The starting design is an antibody Fv against the regulatory protein RecX. It sits on a largely helical surface rich in lysine and arginine, with the heavy chain making most of the contacts. All structures and binding outcomes here are computed, not measured.

Target: MADEVLSRFEEVGLINDSAFADAWVESRHHGRGLARRALARELRTKGVDSALIDEAVAQLDSEQEEATARELVARKLRSTRGLDRDKRLRRLAGMLARKGYPEGMALRVVRQALEGEDTEGLEDEGY

Starting design: VH: QVQLVQSGAEVKKPGSSVKVSCKASGYIFKLYETNWVRQAPGQGLEWMGRVDLLFDSIDYAEKFKKRVTITADKSTSTAYMELSSLRSEDTAVYYCARDDDDGDVPGYWGQGTLVTVSS VL: EIVLTQSPDFQSVTPKEKVTITCSANSALLKIYWYQQKPDQSPKLWVHGNTNLASGVPSRFSGSGSGTDFTLTINSLEAEDAATYYCHHVNNSTDTFGGGTKVEIK

Co-folded model of the target and the binder:
């Protein structure tokens, strides 16, 4: 009786922590665009064990992170048009850095988006 | 919890300099810009400049460019604003402010530092 | 140089009535921001991106406008809304504030 109750409590505790971490990753990556680094930092702050954190963030790979980074930049791109190119780069890359994206990926994604905007401008002018 | 704690009030003579400190906590200091804004008694807000620690760049308002120096110490998470050649019209509350979560505009403000320049 | 002109400078308004504050720019802007400041307090970001209320801002507030003309509205004034409101815009390497609109309870 006592052993069964303790086993149920431990099982619920372990399931809750793992389920919490998995739900956190899903919610914050798709809802706020957080990359694995930022998700891990948040889970540490919540007191989740490091092994559970590693397992939870492993749901994301670099391809998924980069796809999300491109989507984030695309949404913010228009709102930076009032700034010169250097300032736009800093604002967009800074946004990705704060969300936990690696600097190399962040700069690459932002430069490609700004370059793609220039190309679309030429096509829109219609030749 | 984002917090910006500024140095205490100062009384200065005309022609001297003042250096206001702004200690940041509750966030990764280098990932956000820190702005400096002042407000003279009974007057509006006046932006003075900002520092970007990711790119080590500083923007100054043209009005203050020759008299203001903005610096930061990443190891202590502290931003500084120094205003030189003080005049009586420099009497104001000086604020530091971190950008909002989107990184667009000042969103989290220090408590302000009153600097009084008395002749 | 972007210049933001707020109107009126001052309003004294009966509780529960509507407050309208305008901010006019000397050239077309994509985005404007609003700040609330109470006496002896730091400014608070109140509305960002023309219309988006900051966290904790009551729904009686709304922001609107585009181009050169922007409005902050309080549809039913409460006592705690007595404050000075500033519009704000970020330019390339500089920021600009409007002159402020002080709202008092009549």
């Amino acid at each position: 009786m006592a052993d069964e109750v303790l086993s149920r409590f431990e099982e619920v505790g372990l399931i809750n922590d793992s389920a919490f971490a998995d739900a956190w990753v899903e919610s914050r990556h798709h809802g706020r665009g957080l990359a694995r680094r930022a998700l891990a930092r948040e889970l540490r702050t919540k007191g989740v064990d490091s092994a559970l954190i590693d397992e939870a963030v492993a749901q994301l790979d670099s391809e998924q992170e980069e796809a999300t980074a491109r989507e984030l930049v695309a949404r913010k791109l228009r709102s930076t048009r009032g700034l010169d190119r250097d300032k736009r780069l800093r604002r967009l890359a800074g946004m990705l850095a704060r969300k936990g994206y690696p600097e190399g990926m962040a700069l690459r994604v932002v430069r490609q988006a700004l370059e793609g905007e220039d190309t679309e401008g030429l096509e829109d002018e219609g030749y | 919890q984002v917090q910006l704690v500024q140095s205490g009030a100062e009384v200065k003579k005309p022609g001297s300099s003042v250096k206001v400190s702004c200690k940041a906590s509750g966030y990764i200091f280098k990932l956000y810009e820190t702005n400096w804004v002042r407000q003279a008694p009974g007057q509006g807000l006046e932006w003075m400049g900002r520092v970007d620690l990711l790119f080590d760049s500083i923007d100054y308002a043209e009005k203050f460019k020759k008299r203001v120096t903005i610096t930061a110490d990443k190891s202590t998470s502290t931003a500084y604003m120094e205003l030189s050649s003080l005049r009586s019209e420099d009497t104001a509350v000086y604020y530091c402010a971190r950008d909002d979560d989107d990184g667009d505009v000042p969103g989290y403000w220090g408590q302000g530092t009153l600097v009084t320049v008395s002749s | 140089e972007i210049v933001l002109t707020q109107s009126p400078d001052f309003q004294s308004v009966t509780p529960k009535e509507k407050v309208t504050i305008t901010c006019s720019a000397n050239s077309a802007l994509l985005k404007i921001y609003w700040y609330q400041q109470k006496p002896d307090q730091s400014p608070k970001l109140w509305v960002h991106g023309n219309t988006n209320l900051a966290s904790g801002v009551p729904s009686r507030f709304s922001g609107s406008g585009s181009g050169t003309d922007f409005t902050l509205t309080i549809n039913s004034l409460e006592a705690e809304d007595a404050a000075t409101y500033y519009c704000h815009h970020v330019n390339n390497s500089t920021d600009t504030f409007g002159g402020g609109t002080k709202v008092e309870i009549k």

Numbering runs sequentially along each chain. Heavy-chain E33 and D59 form salt bridges with target K87, and heavy-chain D104 with target K76. Heavy-chain L31 and Y32 rest against target R98, and heavy-chain F55 against target R90. The light chain reaches target S79 and the loop carrying L83 and D84.

## Mutant 1

The binder receives heavy-chain D102H + light-chain V90Y. The predicted outcome is a large decline from the starting design, with no reliable pose. D102, in CDR-H3, had a backbone hydrogen bond to target R98, while V90, in CDR-L3, grazed target R91. Losing an acid near this basic surface may hurt, as may the bulk of tyrosine.

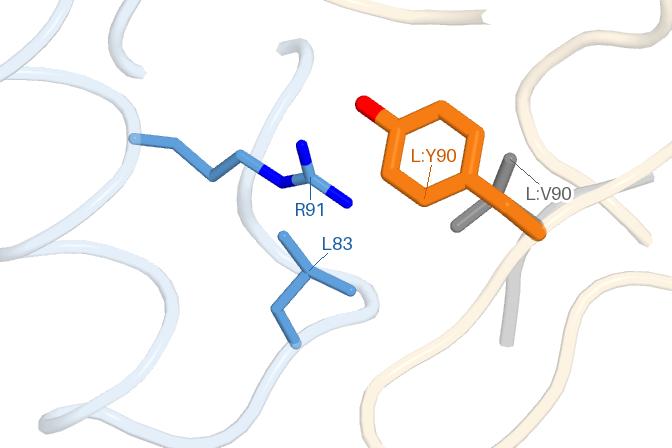
Light-chain V90Y beside target L83 and R91, with the old side chain gray, the new one orange and target residues blue. In every panel, a dashed line is a polar contact in that particular model; a bond that most other predictions lack is treated as absent in the text.

## Mutant 2

Owing to heavy-chain D99N + light-chain N92S, the modelled complex strengthens. Heavy-chain position 99, in CDR-H3, goes from no steady contact to brushing target R98. Light-chain S92 keeps the hydrogen bond to the backbone of target D84 and packs against D84 instead of L83. Serine may fit this loop better, though either change could be responsible. Both are carried forward.

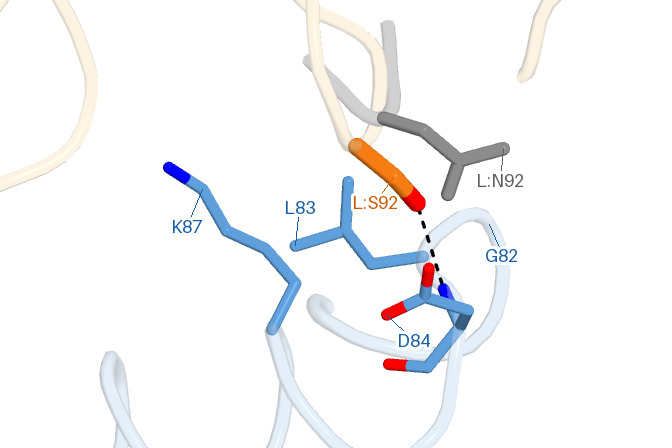
Light-chain N92S with target G82, L83, D84 and K87.

## Mutant 3

Heavy-chain Y32M + L54Y + F55E is predicted to make binding far worse than in the best design so far. No dependable pose emerges. Y32, in CDR-H1, lay against target R98, while L54 and F55, in CDR-H2, lay against target A97 and R90. Aromatic rings make good partners for arginine's flat end and long stem, so removing them may be costly.

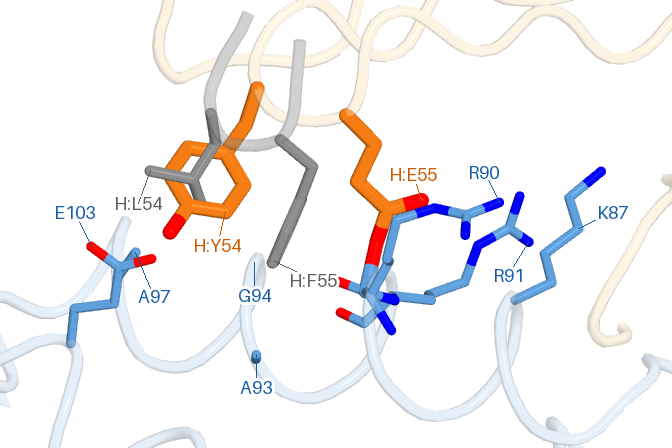
Heavy-chain L54Y + F55E near target R90, A93, G94 and A97.

## Mutant 4

The next change is heavy-chain Y32S + L54Y, and predicted binding declines. S32 hardly reaches target R98, and heavy-chain D102 loses its backbone hydrogen bond to that arginine. Y54 packs against target G94 as well as A97, and heavy-chain E33 gains a salt bridge to target R91. Weaker contact with R98 may outweigh these gains.

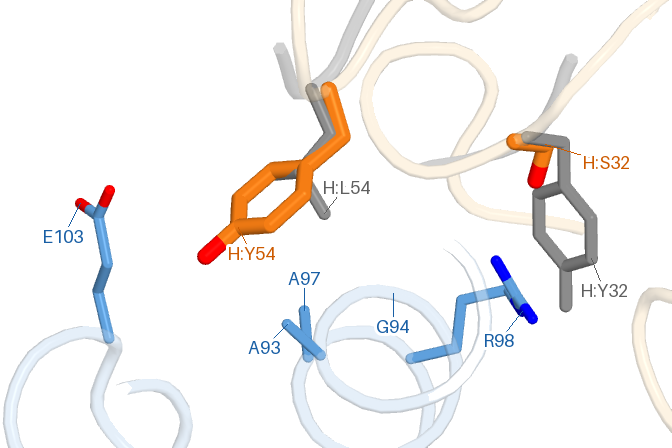
Heavy-chain Y32S + L54Y near target G94, A97 and R98.

## Mutant 5

With heavy-chain D52N + light-chain K31H, the computed complex stays about as strong. Heavy-chain position 52, in CDR-H2, only skims target R90 either way. Light-chain H31, in CDR-L1, rests on target S79, which the lysine only brushed. Light-chain L30 gains packing on target R81, and light-chain S92 another hydrogen bond to target D84. These additions bring no clear benefit, and the mutant is set aside.

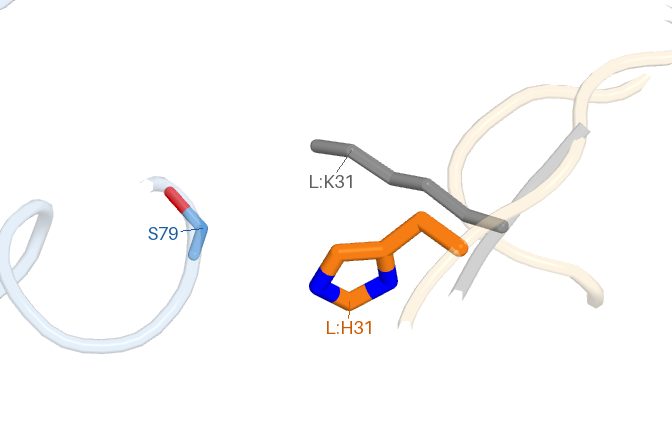
Light-chain K31H beside target S79.

## Mutant 6

Heavy-chain F55E + G103N makes the binder's predicted binding far worse, and its placement becomes uncertain. Glutamate could in principle pair with target R90, but it gives up the ring that packed there. G103, in CDR-H3, made a backbone hydrogen bond to target R91, and adding a side chain may crowd that approach.

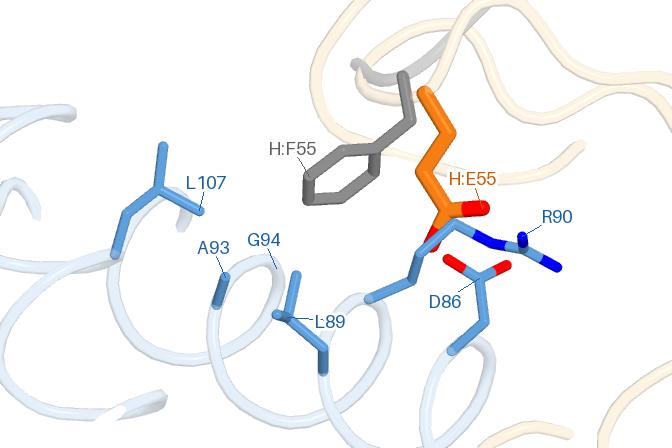
Heavy-chain F55E, laid onto the earlier design's pose, near target R90, A93 and G94.

## Mutant 7

The binder takes heavy-chain Y32F + D104R. The result is a steep predicted decline, without a trustworthy pose. F32 keeps the ring that met target R98, losing only a hydroxyl. D104, in CDR-H3, formed salt bridges with target K76 and R91, so repulsion after the charge reversal is the likelier cause.

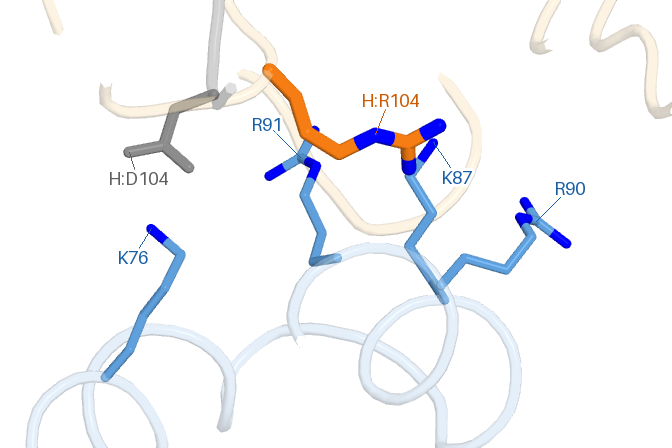
Heavy-chain D104R, laid onto the earlier design's pose, near target K76 and R91.

## Mutant 8

Owing to heavy-chain D104E + light-chain K31H + S93K, the complex is expected to strengthen. The longer E104 keeps the salt bridge to target K76 and packs along R91, where aspartate made ionic and backbone bonds. Light-chain H31 again rests on target S79, while light-chain position 93, in CDR-L3, still has no steady contact. Heavy-chain D102 loses a backbone hydrogen bond to target K76. The contacts single out no cause, and all three changes are kept.

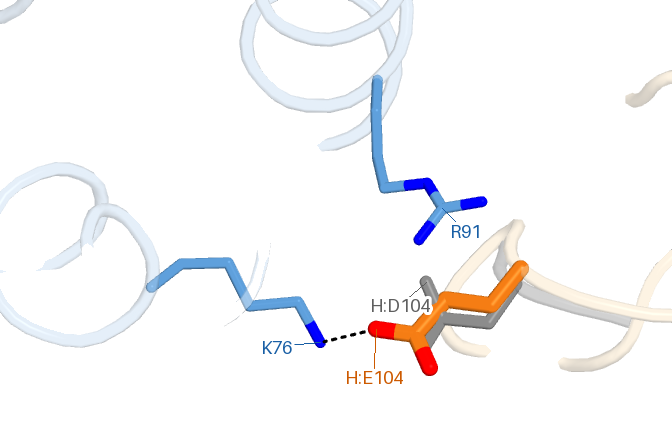
Heavy-chain D104E with target K76 and R91.

## Mutant 9

Heavy-chain E33D + D102M makes the design bind worse in the prediction. D33, in CDR-H1, loses the salt bridge to target K87, probably because aspartate is too short. M102 retains the backbone hydrogen bond to target R98 and adds packing on K76, but removes a negative charge near both.

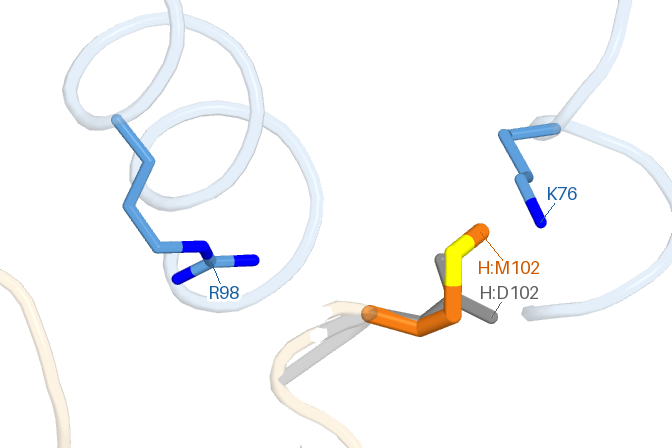
Heavy-chain D102M with target K76 and R98.

## Mutant 10

The changes are heavy-chain D52E + light-chain S92K. Predicted binding falls sharply, and no pose is convincing. In the best design so far, D52 forms a salt bridge with target R90, which extra length might disturb. Lysine could complement target D84, but may be too long for serine's place against that loop, with target K87 nearby.

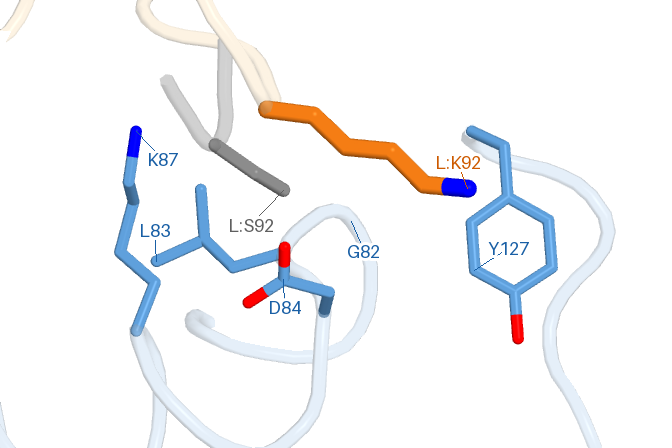
Light-chain S92K near target L83, D84 and K87.

## Mutant 11

With heavy-chain G103Y + light-chain S92R, the modelled complex weakens greatly and lacks a reliable pose. G103 lightly touched target R91 and R98, and a ring may not fit there. Arginine again puts a long, positive side chain where S92 bonded to the backbone of target D84. Either change could explain the loss.

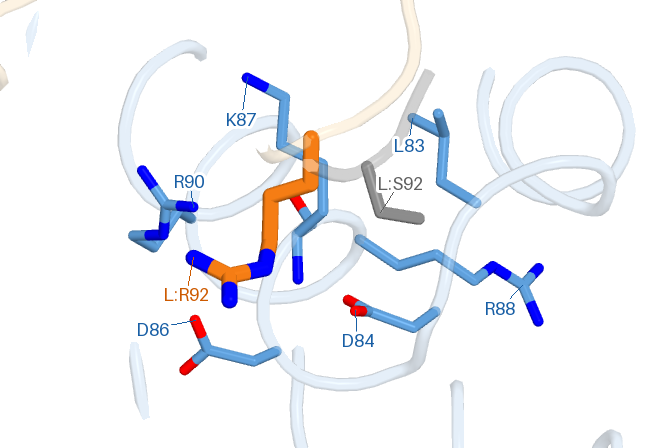
Light-chain S92R, laid onto the earlier design's pose, near target D84, K87 and R88.

## Mutant 12

Heavy-chain R50Y + F55E + light-chain V90G is predicted to make binding far worse, leaving the pose unresolved. Replacing R50, in CDR-H2, removes a positive charge close to target K87, which in principle should help. However, the F55 ring against target R90 and A93 also goes, as does V90's light contact with target L83 and R91. Every mutant with F55E has fared this poorly, though always alongside other changes.

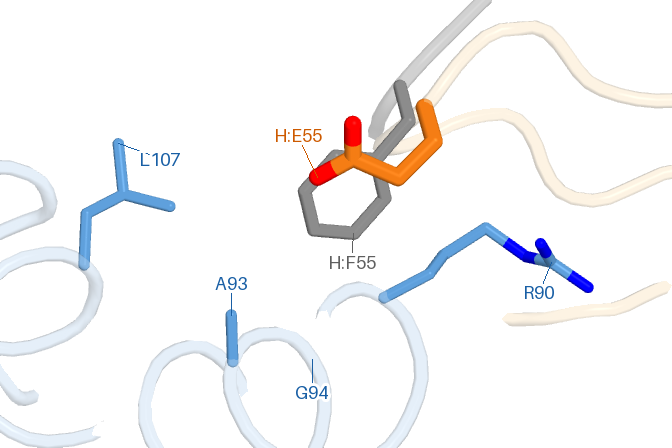
Heavy-chain F55E near target R90, A93, G94 and L107.

## Mutant 13

The binder is given heavy-chain L31M + F55L + D102S. The computed outcome is a large decline, with no dependable placement. L31, in CDR-H1, packed against target A97 and R98, and both L31 and D102 bonded to R98 through the backbone. Methionine and leucine remain hydrophobic, so side-chain shape may matter at 31 and 55, although the lost acid could also be responsible.

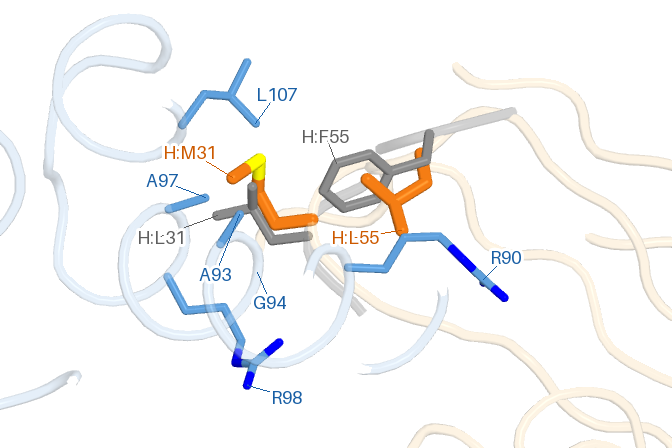
Heavy-chain L31M + F55L, laid onto the earlier design's pose, near target R90, A93, A97 and R98.

## Mutant 14

Owing to heavy-chain L53P + light-chain N91G, the predicted complex strengthens. Heavy-chain position 53, in CDR-H2, has no steady contact before or after, and light-chain position 91, in CDR-L3, still just grazes target L83 and K87. The contacts do not explain the gain, though proline and glycine could alter loop shape. Both changes are carried forward.

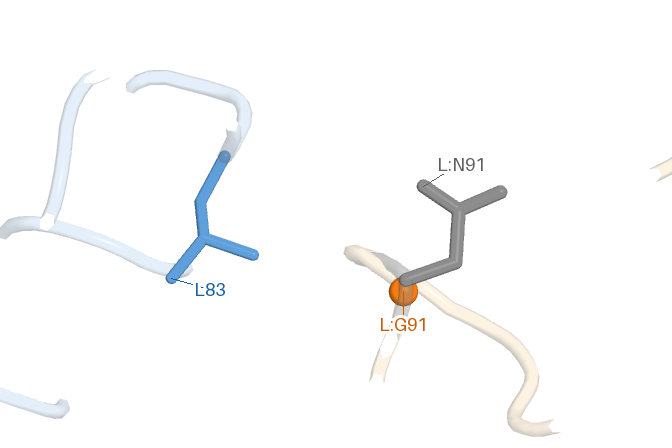
Light-chain N91G beside target L83.

## Mutant 15

Heavy-chain L31G + E104I + light-chain S92N makes expected binding far worse. G31 keeps the backbone hydrogen bond to target R98 but loses leucine's packing on A97 and R98. I104 still lies against target R91 but cannot form a salt bridge with K76. Light-chain N92 keeps serine's contacts.

Elsewhere, heavy-chain E33 loses its bridge to target K87, and heavy-chain R50 comes close to the like-charged target R90. A new bridge from heavy-chain K30 to target E103 apparently cannot compensate.

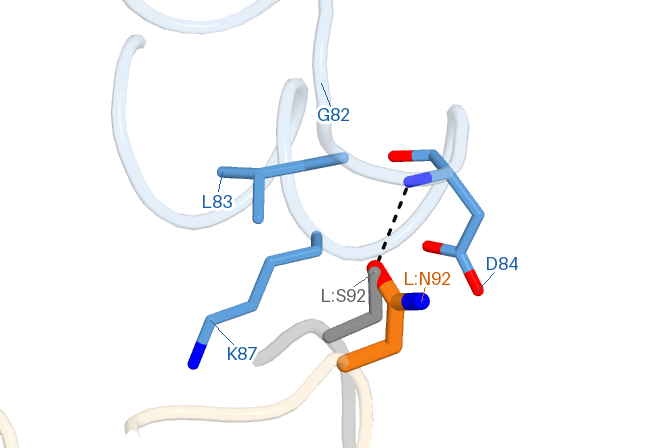
Light-chain S92N with target G82, L83, D84 and K87.

## Mutant 16

The change is heavy-chain L31S + D52N + E104D, and modelled binding declines. S31 holds on to target R98 but loses A97, while D104 forms salt bridges with target K76 and R91. Neutral N52 gives up the bridge to target R90, and heavy-chain S57 and D59 also lose their packing and salt bridge there. This may outweigh the gains. D52N seemed tolerated in mutant 5, but D52 had no bridge to lose then.

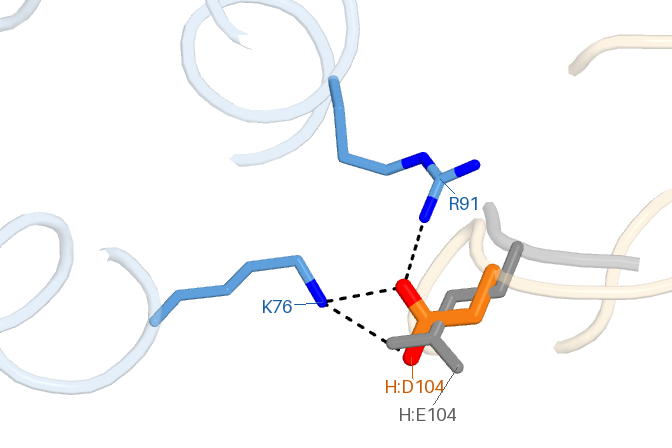
Heavy-chain E104D with target K76 and R91.

## The best design and what the target favors

The best design overall is mutant 14, carrying heavy-chain L53P + D99N + D104E and light-chain K31H + N91G + N92S + S93K. It is predicted to bind far better than the starting design, and its interface is modelled with confidence.

Final design: VH: QVQLVQSGAEVKKPGSSVKVSCKASGYIFKLYETNWVRQAPGQGLEWMGRVDPLFDSIDYAEKFKKRVTITADKSTSTAYMELSSLRSEDTAVYYCARNDDDGEVPGYWGQGTLVTVSS VL: EIVLTQSPDFQSVTPKEKVTITCSANSALLHIYWYQQKPDQSPKLWVHGNTNLASGVPSRFSGSGSGTDFTLTINSLEAEDAATYYCHHVGSKTDTFGGGTKVEIK

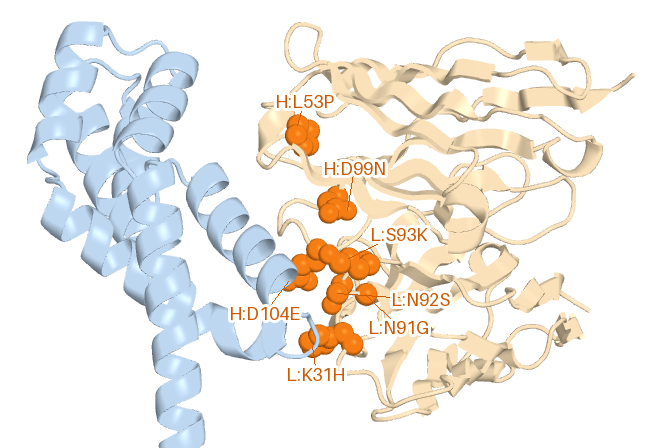
The whole final complex, with the target pale blue, the binder pale orange and side chains that differ from the start as orange spheres.

The predictions favor meeting this target's basic residues with both acids and close packing, though every inference rests on combined changes. On the heavy chain, E33 pairs with target K87, D52 and D59 with R90, and E104 with K76. Length appears to matter, with glutamate favored at 33 and aspartate at 52.

Heavy-chain L31 and Y32 supply a hydrophobic side chain and a ring against target R98, helped by the backbone of heavy-chain D102. Heavy-chain F55 supplies a ring against target R90 and A93. Light-chain position 92 suits a small polar residue that can bond to the backbone of target D84.

On the heavy chain, the predictions argue against removing or reversing the charge at 104, replacing D102, shrinking L31, losing the rings at 32 and 55, or adding a side chain at G103. On the light chain, they disfavor a long, basic residue at 92.